# Design review: a minibinder for bacterial aspartate 1-decarboxylase

Target, aspartate 1-decarboxylase: MMRSMLRAKIHGARVTGADLHYEGSITIDENLMEAADLLVNEKVHVLNLANGARAETYVIRGERGRGEIIMNGAIARLAREGDTVIILSYAVMNEKEAAALKPKIVRVDENNRLIYQE

Starting minibinder: RSIAELEAELREKYDQFDELADRLMELWEDENADDAEWQRVLAQIQRVLAEIDELKAEIARAAS

Backbone model:
Amino acid sequence: MMRSMLRAKIHGARVTGADLHYEGSITIDENLMEAADLLVNEKVHVLNLANGARAETYVIRGERGRGEIIMNGAIARLAREGDTVIILSYAVMNEKEAAALKPKIVRVDENNRLIYQE
Amino acid sequence: RSIAELEAELREKYDQFDELADRLMELWEDENADDAEWQRVLAQIQRVLAEIDELKAEIARAAS
């Protein structure tokens, strides 16, 4: 049986920009992508805790170390700079893979720099 | 309050945030989720996040 499992979560990142005139996506600092094991074009869910908005989009690479989290395209209307978001990735896997899964939980400081990975 | 006490409170607030975020994710995935419950949990999260920001600012001031 195939199961949809939470694979990764970036917990409490701050939105640093919103670009309405760009292709729909979310720009994520490469350091955070690596910590959460996120790939370019990977589908993610974004929950904006400032307003409760929910969106699905795909990841594009942000410049390493800038701490950028940018909401691009239509989803830019759902966010303002400074909003706190949760970014989630789910993966479909078999029961054996699901039983062995350790989700990547990434926490960041107010500048979107890594503070703990467990 | 000492820096150690502030840091302990900050850890408690992060634990509260984690619990509320888990609750919100349960509601996110529930087809029959009550919108009023969603709004209540979201408001609690927003309050805890504000308290976390305040505690971080207080710790920064005490350390300077």
């Amino acid at each position: 049986m195939m199961r949809s499992m939470l694979r990764a979560k970036i917990h409490g990142a701050r939105v640093t920009g919103a670009d309405l005139h760009y292709e729909g996506s979310i720009t994520i600092d490469e350091n955070l992508m690596e910590a959460a094991d996120l790939l370019v074009n990977e589908k993610v869910h974004v929950l904006n805790l400032a307003n409760g908005a929910r969106a699905e989009t795909y990841v594009i690479r942000g410049e390493r170390g800038r701490g950028e989290i940018i909401m691009n395209g239509a989803i830019a209307r759902l966010a303002r700079e400074g909003d706190t978001v949760i970014i989630l990735s789910y993966a479909v896997m078999n029961e054996k893979e699901a039983a062995a899964l350790k989700p990547k939980i990434v926490r960041v400081d107010e500048n979107n720099r890594l503070i703990y990975q467990e | 309050r000492s820096i150690a006490e502030l840091e302990a409170e900050l850890r408690e607030k992060y634990d509260q945030f984690d619990e509320l975020a888990d609750r919100l994710m349960e509601l996110w995935e529930d087809e029959n989720a009550d919108d009023a419950e969603w709004q209540r949990v979201l408001a609690q999260i927003q309050r805890v996040l504000a308290e976390i920001d305040e505690l971080k600012a207080e710790i920064a001031r005490a350390a300077s």

All structures and binding outcomes described here were computed, not measured.

## Mutant 1

The replacement p.Ile45Arg, in the binder's second helix, was predicted to weaken binding relative to the starting design, which remained the template (the best design so far). Ile45 had rested against target Leu49, whereas the mutant could not be placed reliably. A long, charged side chain probably made a poor partner for that leucine.

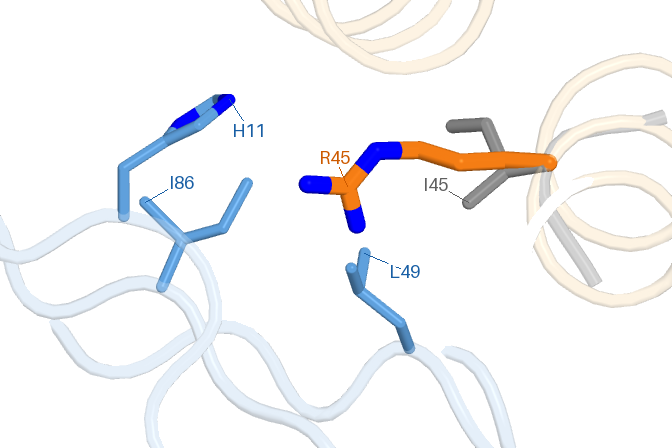
p.Ile45Arg laid onto the template's pose near target His11, Leu49 and Ile86, with the old side chain gray, the new one orange and target residues blue. Here and below, any dashes link polar atoms that lie close in one sampled model; the text counts only contacts that most of the models share.

## Mutant 2

With p.Trp38Phe, also in helix 2, predicted affinity was essentially unchanged, and the template stayed. Tryptophan had lain against target Leu47 and Arg54, while the smaller phenylalanine only grazed Leu47 and Gly52. In this background, the larger ring's contacts seemed dispensable.

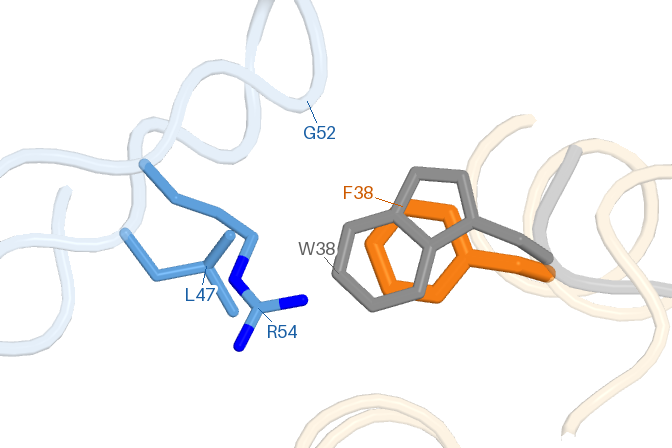
p.Trp38Phe with target Leu47, Gly52 and Arg54.

## Mutant 3

The helix 2 replacement p.Gln46Leu underperformed in silico and was dropped. Glutamine had hydrogen-bonded to the backbone of target loop residues Leu49 and Ala50. Leucine's side chain cannot form such bonds, which may explain why the mutant's binding position was uncertain.

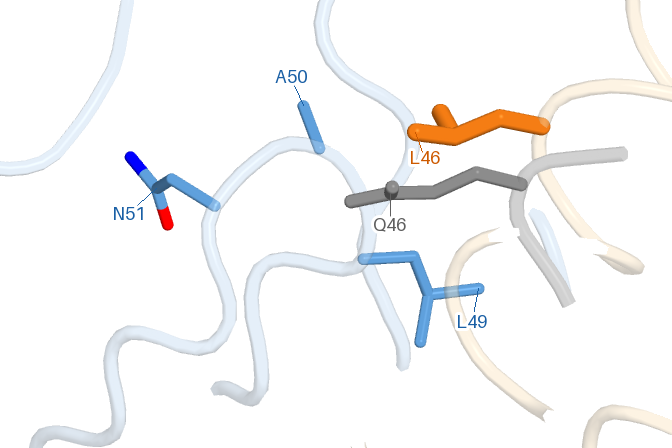
p.Gln46Leu beside target Leu49, Ala50 and Asn51.

## Mutant 4

In helix 1, p.Glu29Leu left predicted binding about level and was not adopted. A hydrogen bond to target Tyr90 gave way to nonpolar contact with the same residue. Either the two interactions were of similar value or neither contributed much.

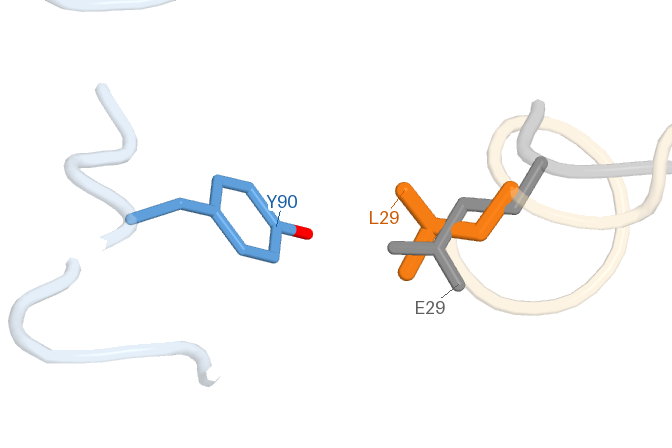
p.Glu29Leu next to target Tyr90.

## Mutant 5

At the same position, p.Glu29Asp performed on a par with the template in silico, so glutamate stayed. Although shorter by a methylene, aspartate kept the hydrogen bond to target Tyr90, suggesting that exact reach mattered little here.

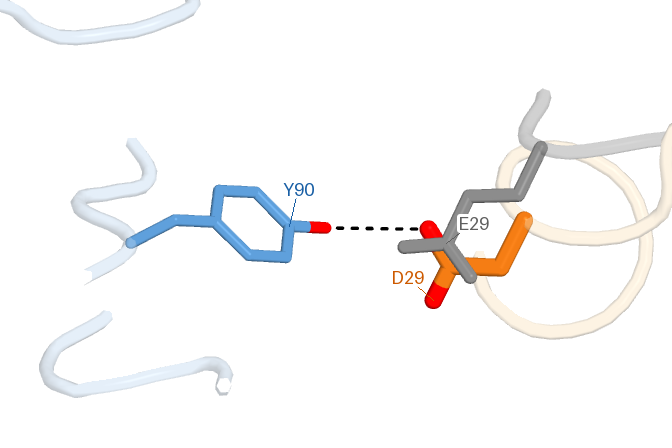
p.Glu29Asp next to target Tyr90.

## Mutant 6

Predicted affinity rose sharply with p.Trp28Tyr in helix 1, and this mutant became the template. Tryptophan had sat against His45, Leu47 and Arg54 on the target's strands. Tyrosine hydrogen-bonded to His45, kept contact with Leu47 and Arg54, and also reached Leu88. A slimmer ring tipped with a hydroxyl probably suited this mixed polar and nonpolar surface better.

Elsewhere, binder Glu29 settled against target Tyr90 and binder Lys56 gained a salt bridge to target Glu110, while binder Trp38 lost contact with target Leu47.

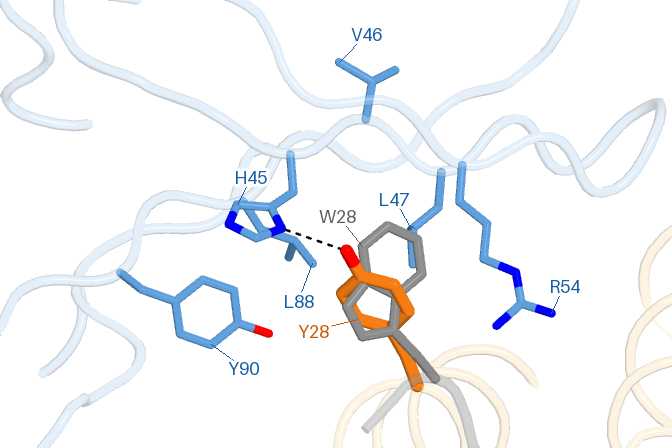
p.Trp28Tyr among target His45, Leu47, Arg54, Leu88 and Tyr90.

## Mutant 7

The helix 2 pair p.Leu42Tyr + p.Asp53Glu was strongly disfavored by the calculation and was discarded. Binder Leu42 had fitted against target Leu49 and Gly52, and binder Asp53 had formed a salt bridge with target Arg14. The mutant yielded no trustworthy arrangement of the complex. Tyrosine may have crowded the target loop, or the longer acid may have disturbed the salt bridge; neither replacement was tested alone.

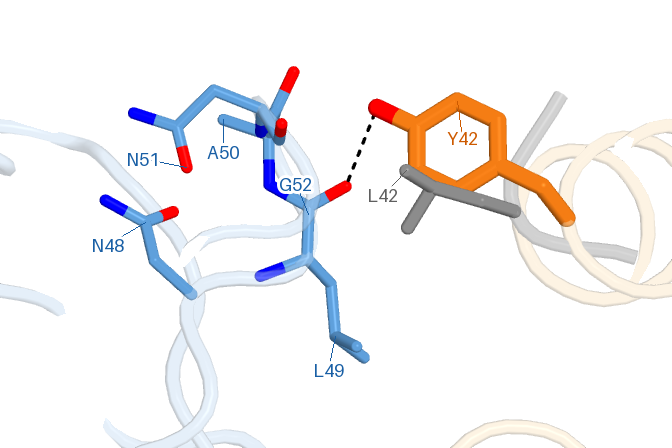
p.Leu42Tyr beside the target stretch from Asn48 to Gly52.

## Mutant 8

Combining p.Glu29Gln + p.Leu49Asn, one in each helix, was predicted to weaken binding greatly, and the template stood. Glu29 had touched and hydrogen-bonded to target Tyr90, and the binder's own Leu49 had leaned on target Thr84. The mutant's docking was too uncertain to read new contacts. Since position 29 had tolerated other residues, losing the hydrophobic side chain at 49 was the likelier cause, though this was not isolated.

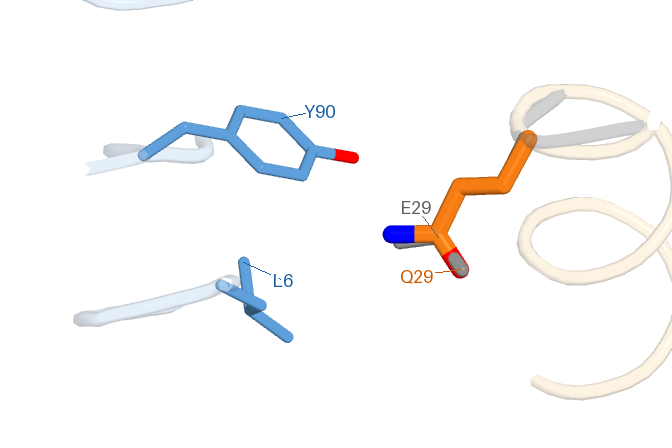
p.Glu29Gln laid onto the template's pose near target Leu6 and Tyr90.

## Mutant 9

The helix 1 replacement p.Asp18Tyr made little difference to predicted affinity and was set aside. Aspartate's hydrogen bond to target His11 and salt bridge with target Arg107 were exchanged for tyrosine contacts with both, and binder Met25 gained contact with target Lys9. Aromatic rings can lie against histidine and arginine, which plausibly offset the lost polar bonds.

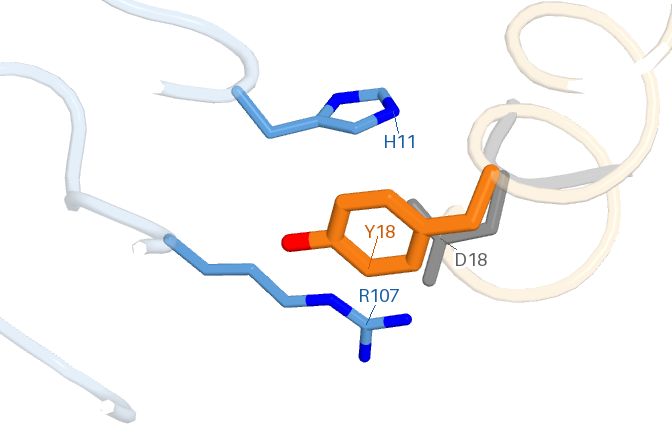
p.Asp18Tyr with target His11 and Arg107.

## Mutant 10

With p.Asp18Tyr + p.Trp38Phe, predicted affinity fell steeply, and the pair was rejected. Tyr18 touched target Arg107 but no longer His11, while Phe38 met target Arg54 as tryptophan had. Binder Met25 gained target Ile86, but binder Phe17, Tyr28 and Leu42 lost target His11, Leu47 and Gly52, respectively.

Each replacement had been neutral alone, although p.Trp38Phe was tested while position 28 was still tryptophan. Shrinking the rings at both 28 and 38 may have left too little bulk over target Leu47, or the two new replacements may have been incompatible.

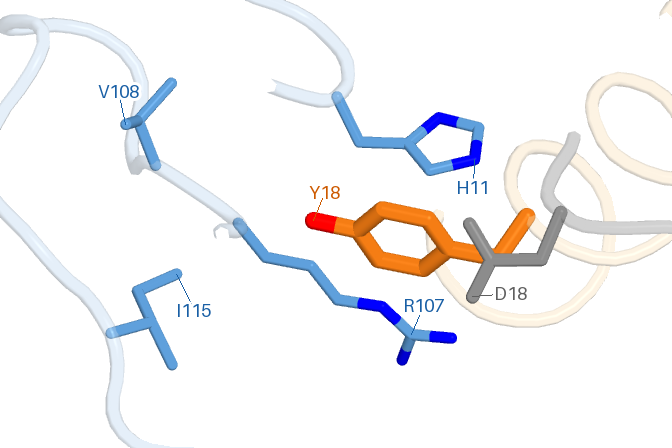
p.Asp18Tyr in the double mutant, with target His11, Arg107, Val108 and Ile115.

## Mutant 11

In helix 2, p.Asp35Phe underperformed by a wide margin in silico and was not kept. Aspartate had only brushed target Arg54, yet phenylalanine left the complex without a dependable model. So slight a contact hardly explained the loss; the bulky ring may have disturbed the helix or its approach to the target.

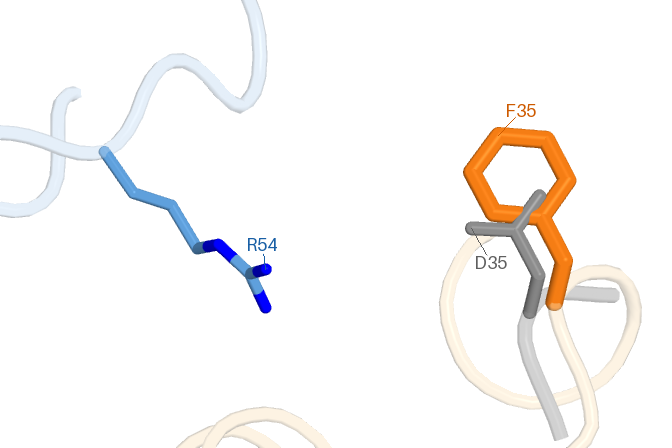
p.Asp35Phe near target Arg54.

## Mutant 12

The helix 1 replacement p.Met25Ile was strongly favored by the calculation and was carried into the new template. Both side chains rested against target Leu88, so the contacts did not explain the gain. Isoleucine is branched and less flexible than methionine, and may have fitted this hydrophobic strand surface more snugly.

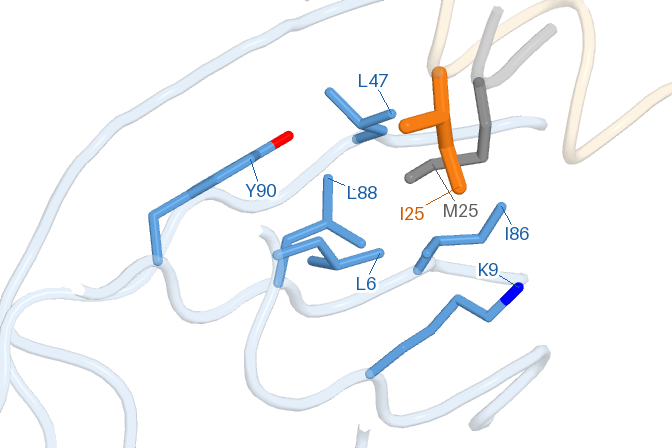
p.Met25Ile among target Leu6, Lys9, Leu47, Ile86, Leu88 and Tyr90.

## Mutant 13

Together in helix 1, p.Tyr14Met + p.Asp18Tyr outperformed the template in silico, and both were carried forward. Neither tyrosine nor methionine at 14 made lasting contact with the target. Tyr18 again traded aspartate's polar bonds for contact with target His11 and Arg107, while binder Phe17 lost His11.

Tyr18 alone had been neutral before Ile25 was present, and Met14 was never tried alone. The gain could therefore have come from either replacement or from their combination in this background.

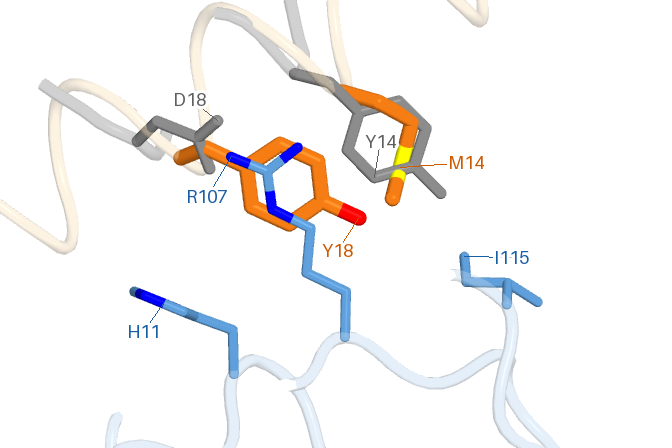
The p.Tyr14Met + p.Asp18Tyr mutant, with target His11, Arg107 and Ile115.

## Mutant 14

Back in helix 2, p.Leu42Asn was predicted to weaken binding severely and was discarded. Asparagine still touched target Leu49 and hydrogen-bonded to its backbone, but gave up leucine's contact with target Gly52. Binder Trp38 gained a hydrogen bond to the Gly52 backbone, while binder Leu49 parted from target Leu49. The new bonds apparently could not repay the loss of a well-fitted nonpolar side chain.

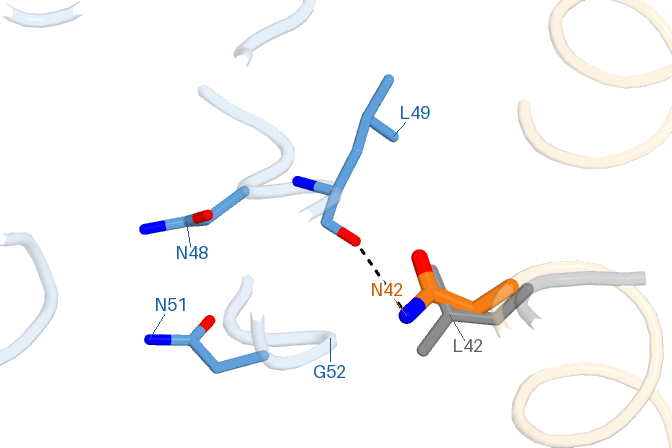
p.Leu42Asn beside target Asn48, Leu49, Asn51 and Gly52.

## Mutant 15

Predicted affinity fell with p.Tyr28Arg in helix 1, so tyrosine was retained. Arginine kept the hydrogen bond to target His45, added one to Tyr90, and still touched His45 and Leu47, but lost Arg54 and Leu88. The flexible chain probably covered this surface less well than tyrosine's ring, and its positive charge may have been unwelcome near target Arg54.

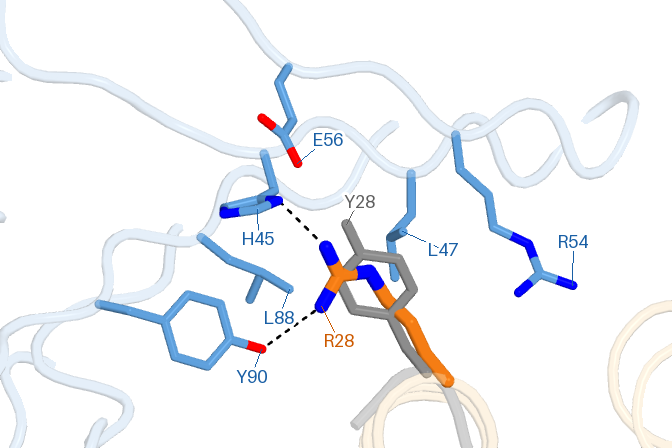
p.Tyr28Arg among target His45, Leu47, Arg54, Glu56, Leu88 and Tyr90.

## Mutant 16

The calculation was indifferent to p.Asp35Ser in helix 2, and the template stayed. Aspartate's glancing contact with target Arg54 disappeared, and serine found no regular partner. The acid thus seemed unnecessary, pointing to bulk or hydrophobicity as phenylalanine's problem at this position.

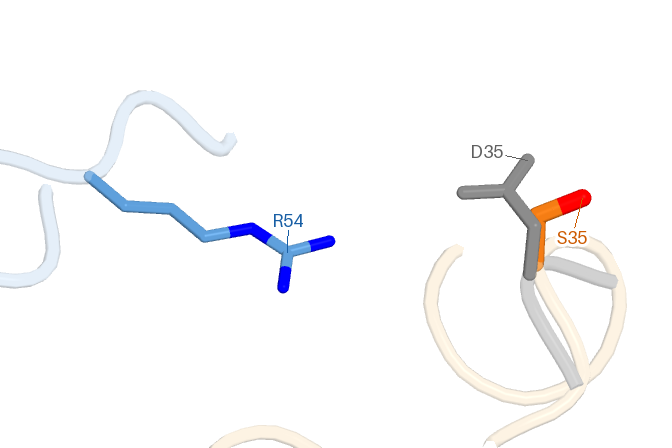
p.Asp35Ser near target Arg54.

## Mutant 17

Reversing a helix 1 charge with p.Glu29Lys left predicted affinity about the same, and glutamate was kept. Lysine lay against target Tyr90 without the hydrogen bond, and binder Ile25 picked up target Ile86. As with leucine and aspartate, the result suggested that neither the charge nor the bond at 29 was important.

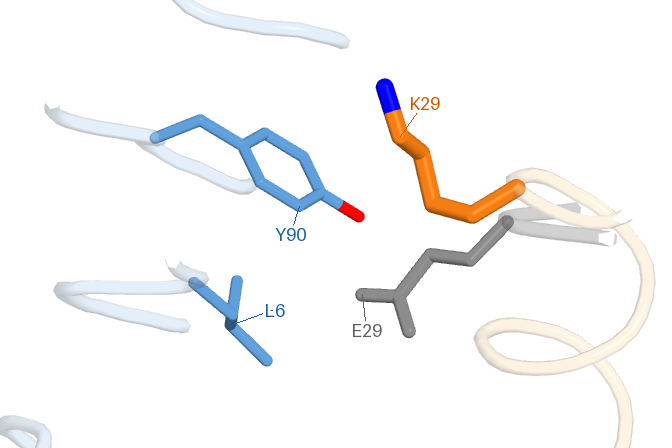
p.Glu29Lys with target Leu6 and Tyr90.

## Mutant 18

The helix 2 replacement p.Gln46Phe was disfavored by the calculation and was not adopted. The hydrogen bonds to the backbone of target Leu49 and Ala50 vanished, and phenylalanine made no persistent contact in return. Binder Asp22 gained a hydrogen bond to target His11 and binder Ile25 touched target Ile86, but binder Leu49 lost target Leu49. Together with the leucine result, this suggested that the loop backbone needed a polar partner.

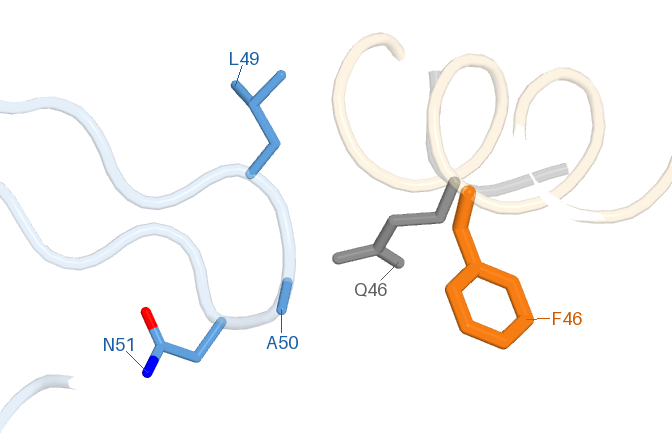
p.Gln46Phe beside target Leu49, Ala50 and Asn51.

## The final design

The best design was mutant 13, carrying p.Tyr14Met + p.Asp18Tyr + p.Met25Ile + p.Trp28Tyr. It far outperformed the starting design in silico, and its interface was modelled with confidence.

Final sequence: RSIAELEAELREKMDQFYELADRLIELYEDENADDAEWQRVLAQIQRVLAEIDELKAEIARAAS

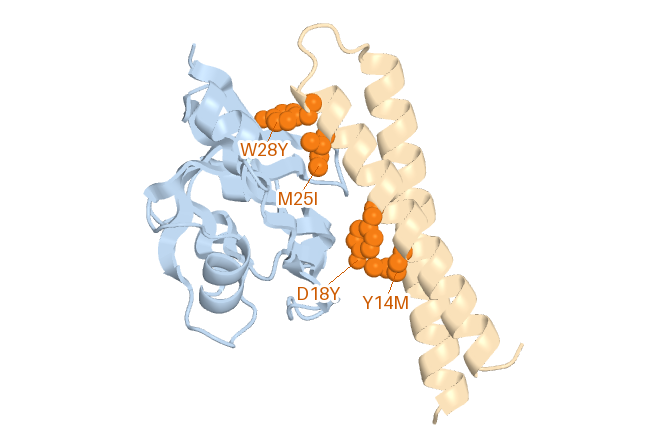
The final complex, with the target pale blue, the binder pale orange and the side chains that differ from the start as orange spheres.

## What this target wants

On the target's strands, the predictions favored tyrosine at binder position 28, covering Leu47, Arg54 and Leu88 while hydrogen-bonding to His45, and isoleucine at 25 against Leu88. These replacements gave the largest predicted gains. Alongside Tyr28, tryptophan was the safer choice at 38.

Around target Leu49, the predictions favored a nonpolar cluster of binder Phe17, Leu42, Ile45 and Leu49, with binder Gln46 bonding to the loop backbone. Phe17 was never varied, and binder Leu49 was changed only in a pair.

The modelled salt bridges joined binder Asp22, Asp53 and Lys56 to target Lys9, Arg14 and Glu110, respectively, though none was tested alone. Position 29 accepted acidic, basic and nonpolar side chains. Position 18 accepted aspartate or tyrosine, with tyrosine improving the prediction only in the mutant that also held Met14 and Ile25.

The calculations argued against asparagine at 42, arginine at 28 or 45, nonpolar residues at 46 and a bulky ring at 35. They also cautioned against trading nonpolar fit for extra hydrogen bonds, and against assuming that separately neutral replacements would stay neutral together.